The target was a RusA-like resolvase.

Target sequence: MTEHKTTEHTLHLPHTTPPLHANQRHHWAVRAKLTRQLRDDTHILARAAKLPQGCSFATVTLHYLPTTRRRRDRHNLYPTVKACIDGLVDYGLVPDDSAVFVSAPEPVIHPANRSPRRSRLWLEIETKEVA

Starting minibinder sequence: MSKKEKKRKRKKRLLKRLFKLLEKLVKEEIDDSSELIKEFEKLEEKIDKAFKNPKSFETFFKKKKRKFKKRFKKLGNPQFLKIFESIIEDLFND

The predicted pose of the binder on its target:
Amino acid sequence: MTEHKTTEHTLHLPHTTPPLHANQRHHWAVRAKLTRQLRDDTHILARAAKLPQGCSFATVTLHYLPTTRRRRDRHNLYPTVKACIDGLVDYGLVPDDSAVFVSAPEPVIHPANRSPRRSRLWLEIETKEVA
Amino acid sequence: MSKKEKKRKRKKRLLKRLFKLLEKLVKEEIDDSSELIKEFEKLEEKIDKAFKNPKSFETFFKKKKRKFKKRFKKLGNPQFLKIFESIIEDLFND
């Protein structure tokens, strides 16, 4: 009988807005650079947070707290989600980003808040580990 | 490109990102950090110069590891030291 232990983690990202957006008009080279940068930042931050490695499964949810009340489509955030998950895989949280190992629920866009904040973009990560 | 060159390029890229991340955190946490920020701004050029020669990079890395470790201890913020040590040791150890 296999038992799994579930642990929750919060990984704050240094960005005040999502750096990648599905309908942004970027040159392909700029988009590739931003993707690499976010992937590397997530890798570095995961290591600093000492997140577990070699987990059986991870659920990774992107959270965003905007400053303005503009209409936002959560689906435009998936390029940001993808880069973050790639960074977590680079860290070794899970072996790869296939559905066997990773679930990425819909991003959460919080009600706008103009108060000064150090963190407006973060990942909520739930890991399953064999006990 | 050889496996060794790809690995060295990756280390250079991650080292640059690490110091950019630390620079951002210092700017956000420390109000009067202009001297330290100037050091971070010069660091990218120094990394590029050091990367041109593998022996120069190794010497540069050892010097900077000791210097920044001492500086982050003086700041009294364990988050900076934790980030620096965790990444530097793991990324650049054989």

Every structure and outcome here was predicted by computer, and none was tested in the laboratory.

## Candidate 1: K24M/N77R

The binder mutations K24M/N77R were predicted to boost binding. On the binder's first helix, K24 had hydrogen-bonded to the backbone of target P14. Methionine gave up that bond but lay against both P14 and H15, and binder L25 also settled against that proline. Loop position 77 made no lasting target contact before or after, so M24 seemed the likelier contributor, although neither mutation was tested alone. Both entered the working design.

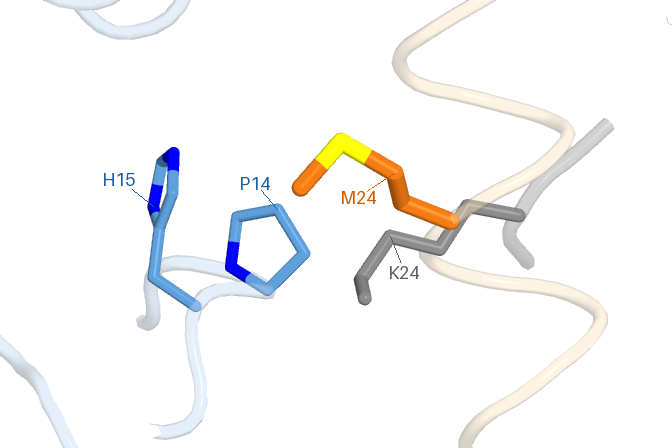
K24M beside target P14 and H15, with the old side chain in gray, the new one in orange and target residues in blue. Throughout, dashed lines are the polar contacts of just the one model drawn; the discussion ignores those that don't recur across predictions.

## Candidate 2: K82Q

With K82Q, computed binding stayed about level. The lysine, on the binder's fourth helix, had only grazed target A48, and glutamine found no steady partner, so there was apparently little to lose. The working design kept K82.

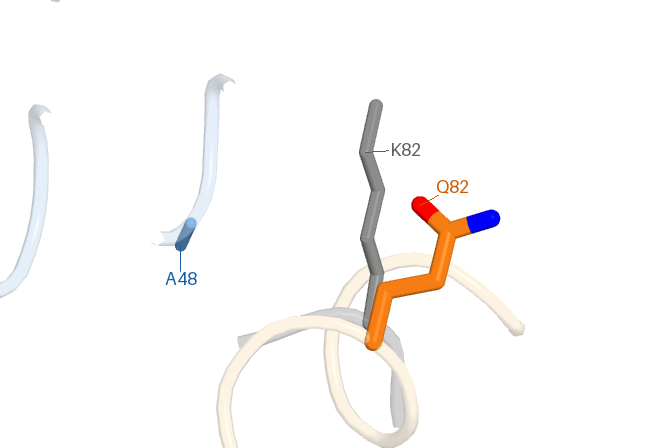
K82Q near target A48.

## Candidate 3: R13K

R13K sent computed binding sharply down. On the first helix, R13 had rested against target R36, despite their like charges, and formed a salt bridge with target D40. With lysine, the binder could not be placed reliably. Positive charge alone was evidently insufficient, perhaps because the site suited arginine's longer reach and flat tip. R13 stayed.

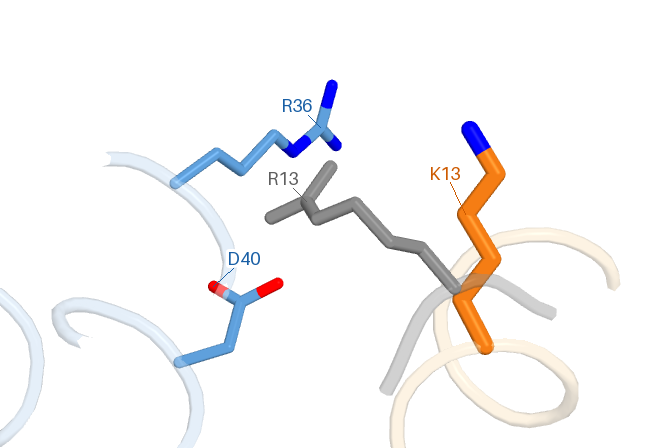
R13K with target R36 and D40.

## Candidate 4: R17D/M24Y

The pair R17D/M24Y was predicted to diminish binding greatly. Binder R17 had stretched across Q37, D40, D41 and I44 on the target helix, pairing its charge with D41. No trustworthy arrangement of the complex emerged for this candidate. An aspartate facing acidic residues would plausibly be repelled, though tyrosine might also have fitted poorly beside target P14 and H15. Both mutations were dropped.

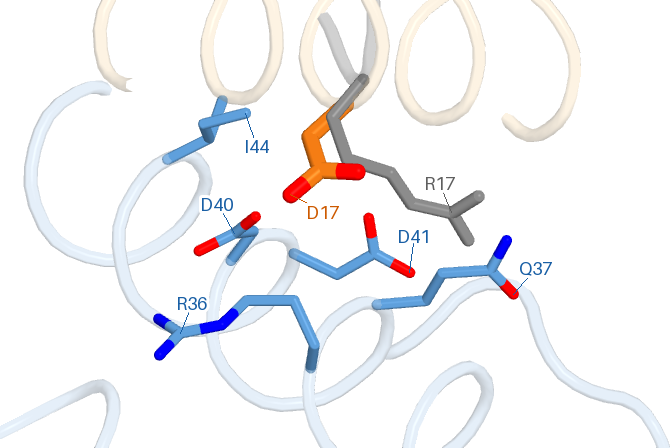
R17D, laid onto the earlier design's pose, with target R36, Q37, D40, D41 and I44.

## Candidate 5: E29Q/I83R

E29Q/I83R left predicted binding essentially unchanged. Binder loop position 29 lost touch with target R118, and arginine at 83 only brushed target A48, where isoleucine had sat snugly. Binder F84 and I87 met A48 instead, possibly compensating, while binder D90 eased away from target R47. Neither mutation was kept.

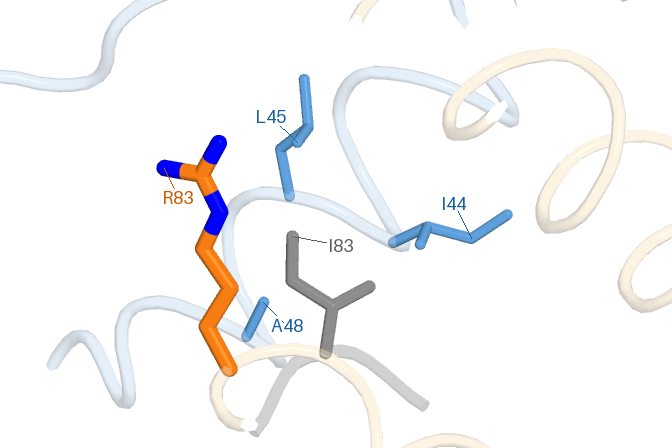
I83R near target I44, L45 and A48.

## Candidate 6: D90I

Computed binding went up with D90I. This fourth-helix mutation removed a salt bridge to target R47, and isoleucine only skimmed target I44 and R47, so the local contacts did not explain the gain. A wider adjustment may have: binder L14, K82 and I83 picked up target H43, A48 and L45, respectively, although binder M24, L25 and I87 lost contacts. The working design took on I90.

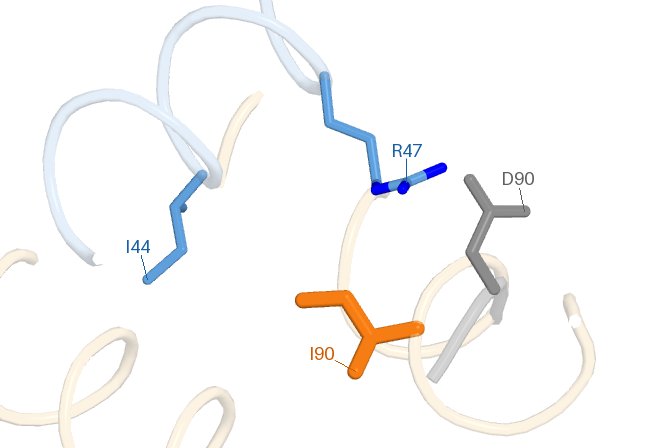
D90I beside target I44 and R47.

## Candidate 7: L25F/N93E

Next came L25F/N93E, which was predicted to boost binding. Binder L25 had scarcely reached target P14, whereas phenylalanine nestled against L13, P14 and L45, a nonpolar patch where the target's loop met its helix. Near the binder's end, E93 turned a glancing contact with target R47 into a salt bridge, and binder I90 closed in on the same arginine. Either mutation could have helped, and both were carried forward.

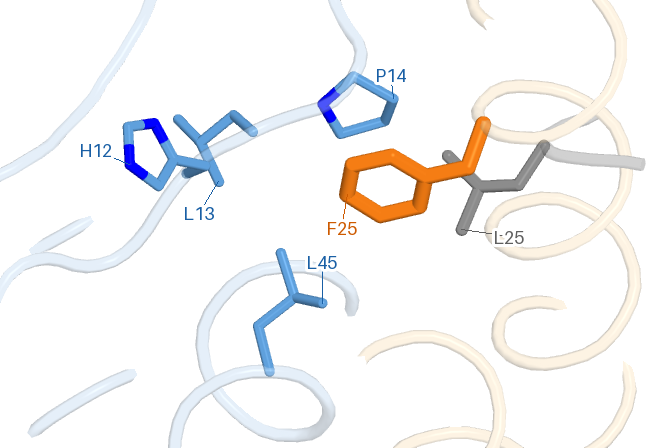
L25F with target H12, L13, P14 and L45.

## Candidate 8: L14D/K82Q

L14D/K82Q made little difference to computed binding. Binder L14 had lain against target D40 and I44; aspartate kept I44 and formed a salt bridge with target R47. Binder Q82 touched target A49 as well as A48. Meanwhile, binder R13 lost its contact with target R36 and its bridge to D40, so gains and losses may have cancelled. The working design stood.

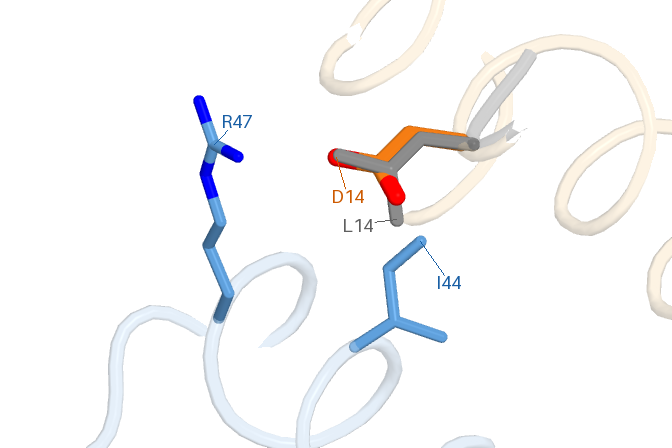
L14D near target I44 and R47, with the old binder laid onto the new pose.

## Candidate 9: K16L/K82Q

Predicted binding held steady under K16L/K82Q. Position 16, although on the first helix, did not engage the target as either lysine or leucine, and glutamine at 82 simply preserved the contact with target A48. Binder R17 drew closer to target D41 and I44 without evident benefit. The pair was set aside.

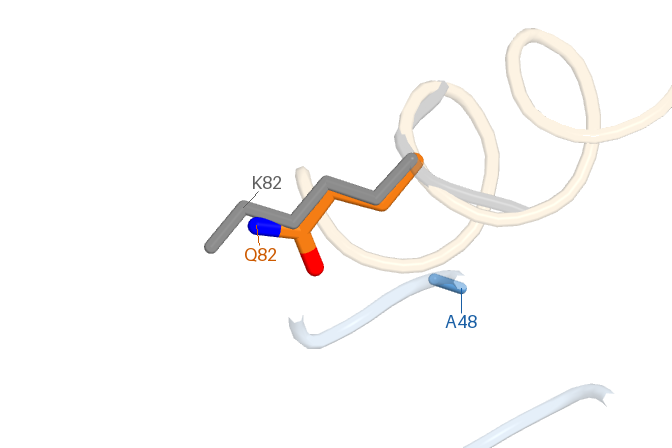
K82Q beside target A48.

## Candidate 10: R17N/E28V

With R17N/E28V, computed binding went down steeply. The short, neutral asparagine touched target I44 but gave up arginine's contacts with Q37 and D40 and its salt bridge to D41. Valine at 28 still met target T16, as glutamate had. That pointed to position 17 as the likelier cause, without isolating it. Neither mutation went forward.

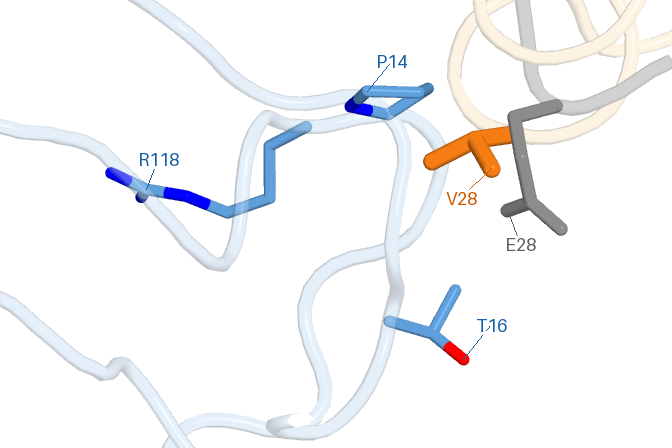
E28V with target P14, T16 and R118.

## Candidate 11: F25E/E28V

F25E/E28V was predicted to diminish binding. Glutamate at 25 formed a salt bridge with target R118 but abandoned target L13, P14 and L45, while binder V28 lost hold of target T16. A new charge pair apparently could not make up for the lost nonpolar contacts. The working design retained F25 and E28.

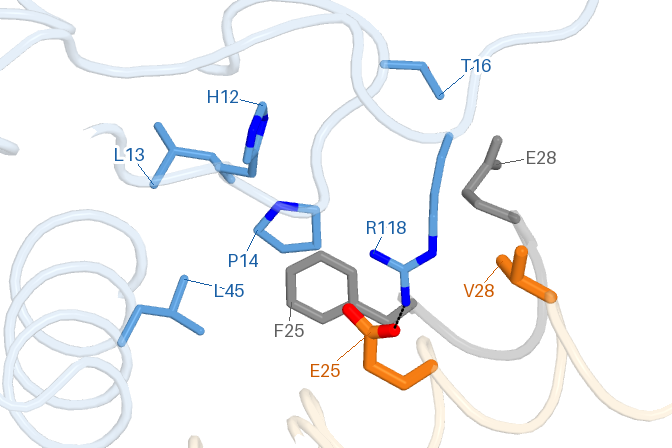
F25E/E28V among target H12, L13, P14, T16, L45 and R118.

## Candidate 12: L75V/Q79E/K82Q

The triple mutation L75V/Q79E/K82Q drove computed binding far down. Binder positions 75 and 79 had no stable target contact in either form, and Q82 only brushed target A48 and A49. Farther away, binder R13 slipped off target R36, and binder L14 and R17 no longer pressed on target D40. The mutated residues' own contacts did not explain so large a fall; a shift among the binder's helices was one possibility. The candidate was discarded.

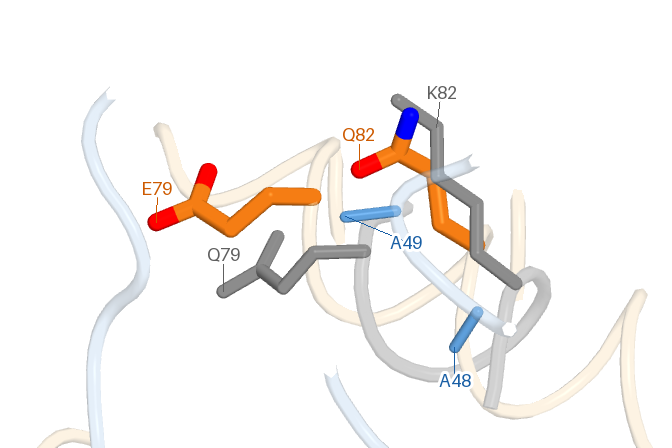
K82Q and Q79E with target A48 and A49.

## Candidate 13: F25W/K82R

Computed binding went down with F25W/K82R. Tryptophan kept target L13 and P14 and added H12, but lost L45, and binder E28 left target T16. Arginine at 82 met target A48 just as lysine had. The larger ring may have been less able to span the target's loop and helix together. The working design was left alone.

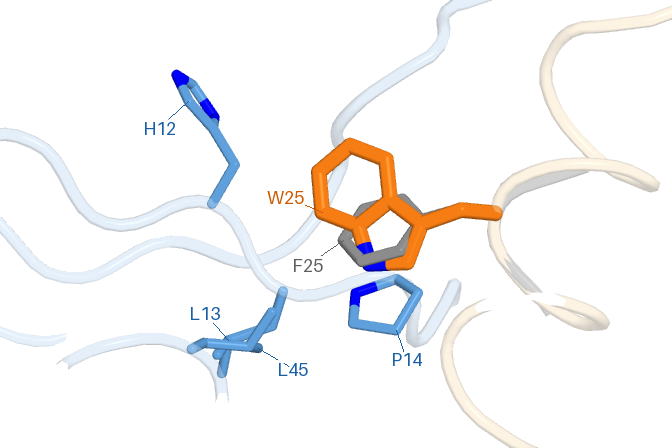
F25W beside target H12, L13, P14 and L45.

## Candidate 14: I30P

On its own, I30P had no appreciable effect on predicted binding. Neither isoleucine nor proline in this binder loop made a persistent target contact. Binder E28 parted from target T16, which suggested that this contact mattered little. The candidate was not adopted.

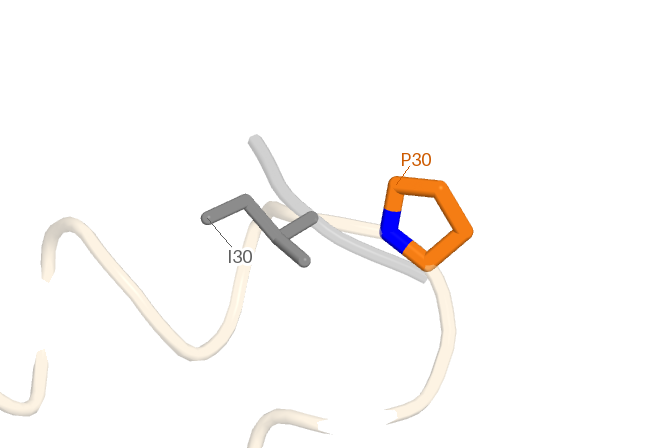
I30P, with no target residue close enough to be drawn.

## Candidate 15: I30P/F61A/Q79E

Together, I30P/F61A/Q79E were predicted to boost binding. None of these positions, in a loop, the third helix and the fourth helix, steadily touched the target before or after. Binder R17 did settle against target D41 and I44, but that had also happened without benefit in candidate 9, so the contacts left the gain unexplained. An indirect effect through the binder's fold was plausible. All three mutations joined the working design.

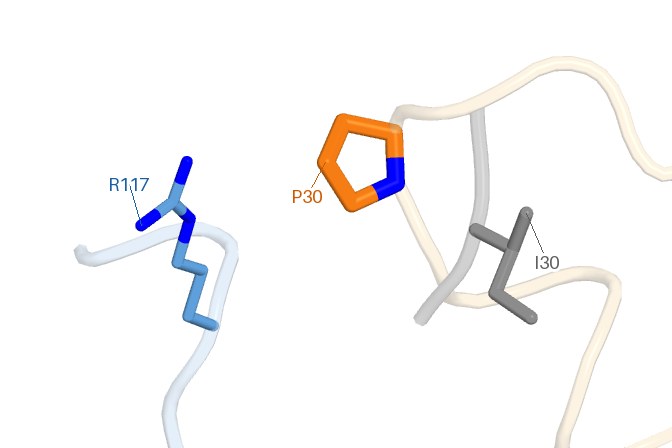
I30P near target R117, with the old binder laid onto the new pose.

## Candidate 16: R10Q/F25L

R10Q/F25L brought computed binding down. Binder R10 had made only a faint contact with target H43, which glutamine lost. Leucine at 25 held target P14 but no longer reached L13 or L45, and binder M24 came away from target H15. The smaller side chain probably covered too little of the patch. Both mutations were rejected.

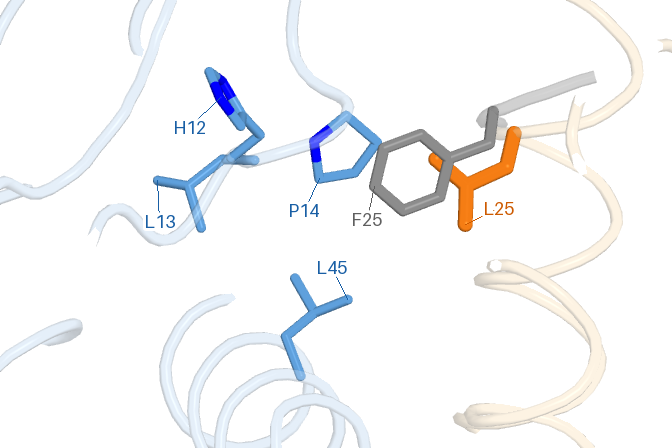
F25L with target H12, L13, P14 and L45.

## Candidate 17: L18I/F25M/E89Q

The combination L18I/F25M/E89Q was predicted to diminish binding. Isoleucine at 18 preserved the contact with target I44, but methionine at 25, like leucine, reached only target P14. Glutamine at 89 also gave up a salt bridge to target K50 and merely grazed R47. Either loss could have mattered, and the working design stayed as it was.

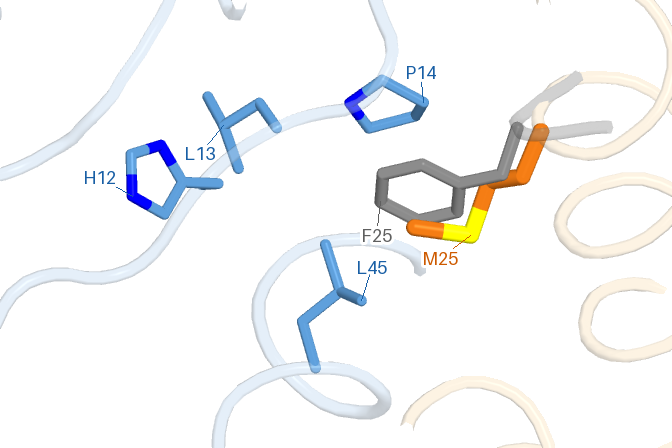
F25M near target H12, L13, P14 and L45.

## Candidate 18: R13V/L21N

Under R13V/L21N, computed binding went down dramatically, and the binder had no dependable placement. Valine could not reproduce the salt bridge from binder R13 to target D40. Binder L21 had been tucked among target P14, D41, I44 and L45, a largely nonpolar setting likely to disfavor asparagine. The two effects could not be separated, and neither mutation was retained.

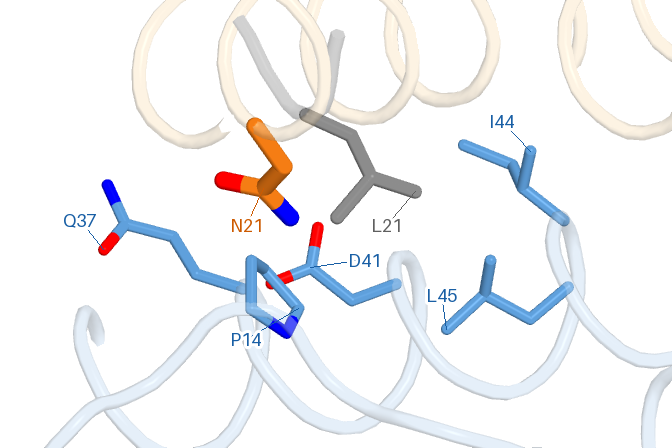
L21N, laid onto the earlier design's pose, with target P14, Q37, D41, I44 and L45.

## Candidate 19: M24L

M24L left computed binding about where it was. Leucine kept target P14 and lost H15, while binder G76 gained a backbone hydrogen bond to target R118. A nonpolar side chain against the proline may have been sufficient here. The working design kept methionine.

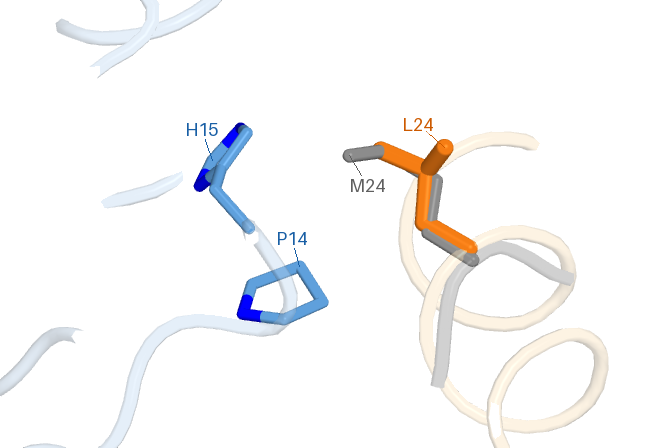
M24L beside target P14 and H15.

## The final design

The best design was candidate 15, which carried K24M/L25F/I30P/F61A/N77R/Q79E/D90I/N93E. Its computed binding was far above that of the starting design, and its interface was predicted with confidence.

Final sequence: MSKKEKKRKRKKRLLKRLFKLLEMFVKEEPDDSSELIKEFEKLEEKIDKAFKNPKSFETFAKKKKRKFKKRFKKLGRPEFLKIFESIIEILFED

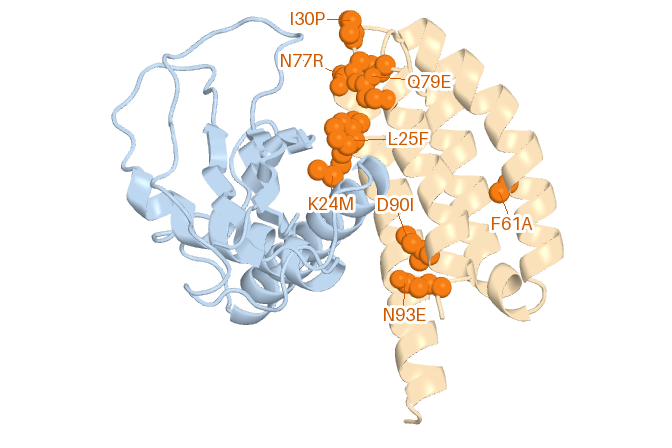
The whole final complex, with the target in pale blue, the binder in pale orange and side chains that differ from the start as orange spheres.

## What this target wants

The predictions favored a first helix with charge followed by nonpolar bulk. Binder R13 and R17 paired with target D40 and D41, while binder L14, L18 and L21 gathered around target I44. Methionine or leucine at 24 suited target P14. At 25, only phenylalanine, of the residues tried, spanned target L13, P14 and L45.

On the fourth helix and the tail, the favored arrangement placed binder E89 and E93 opposite target K50 and R47, respectively, with isoleucine preferred to aspartate at 90. Binder positions 82 and 83, near target A48 and L45, appeared more tolerant, as did position 14.

The predictions argued against replacing binder R13, even with lysine, and, from combined mutations, against shortening R17, making L21 polar or exchanging F25. A salt bridge was no guarantee of better computed binding, and mutations away from the interface could not be assumed harmless.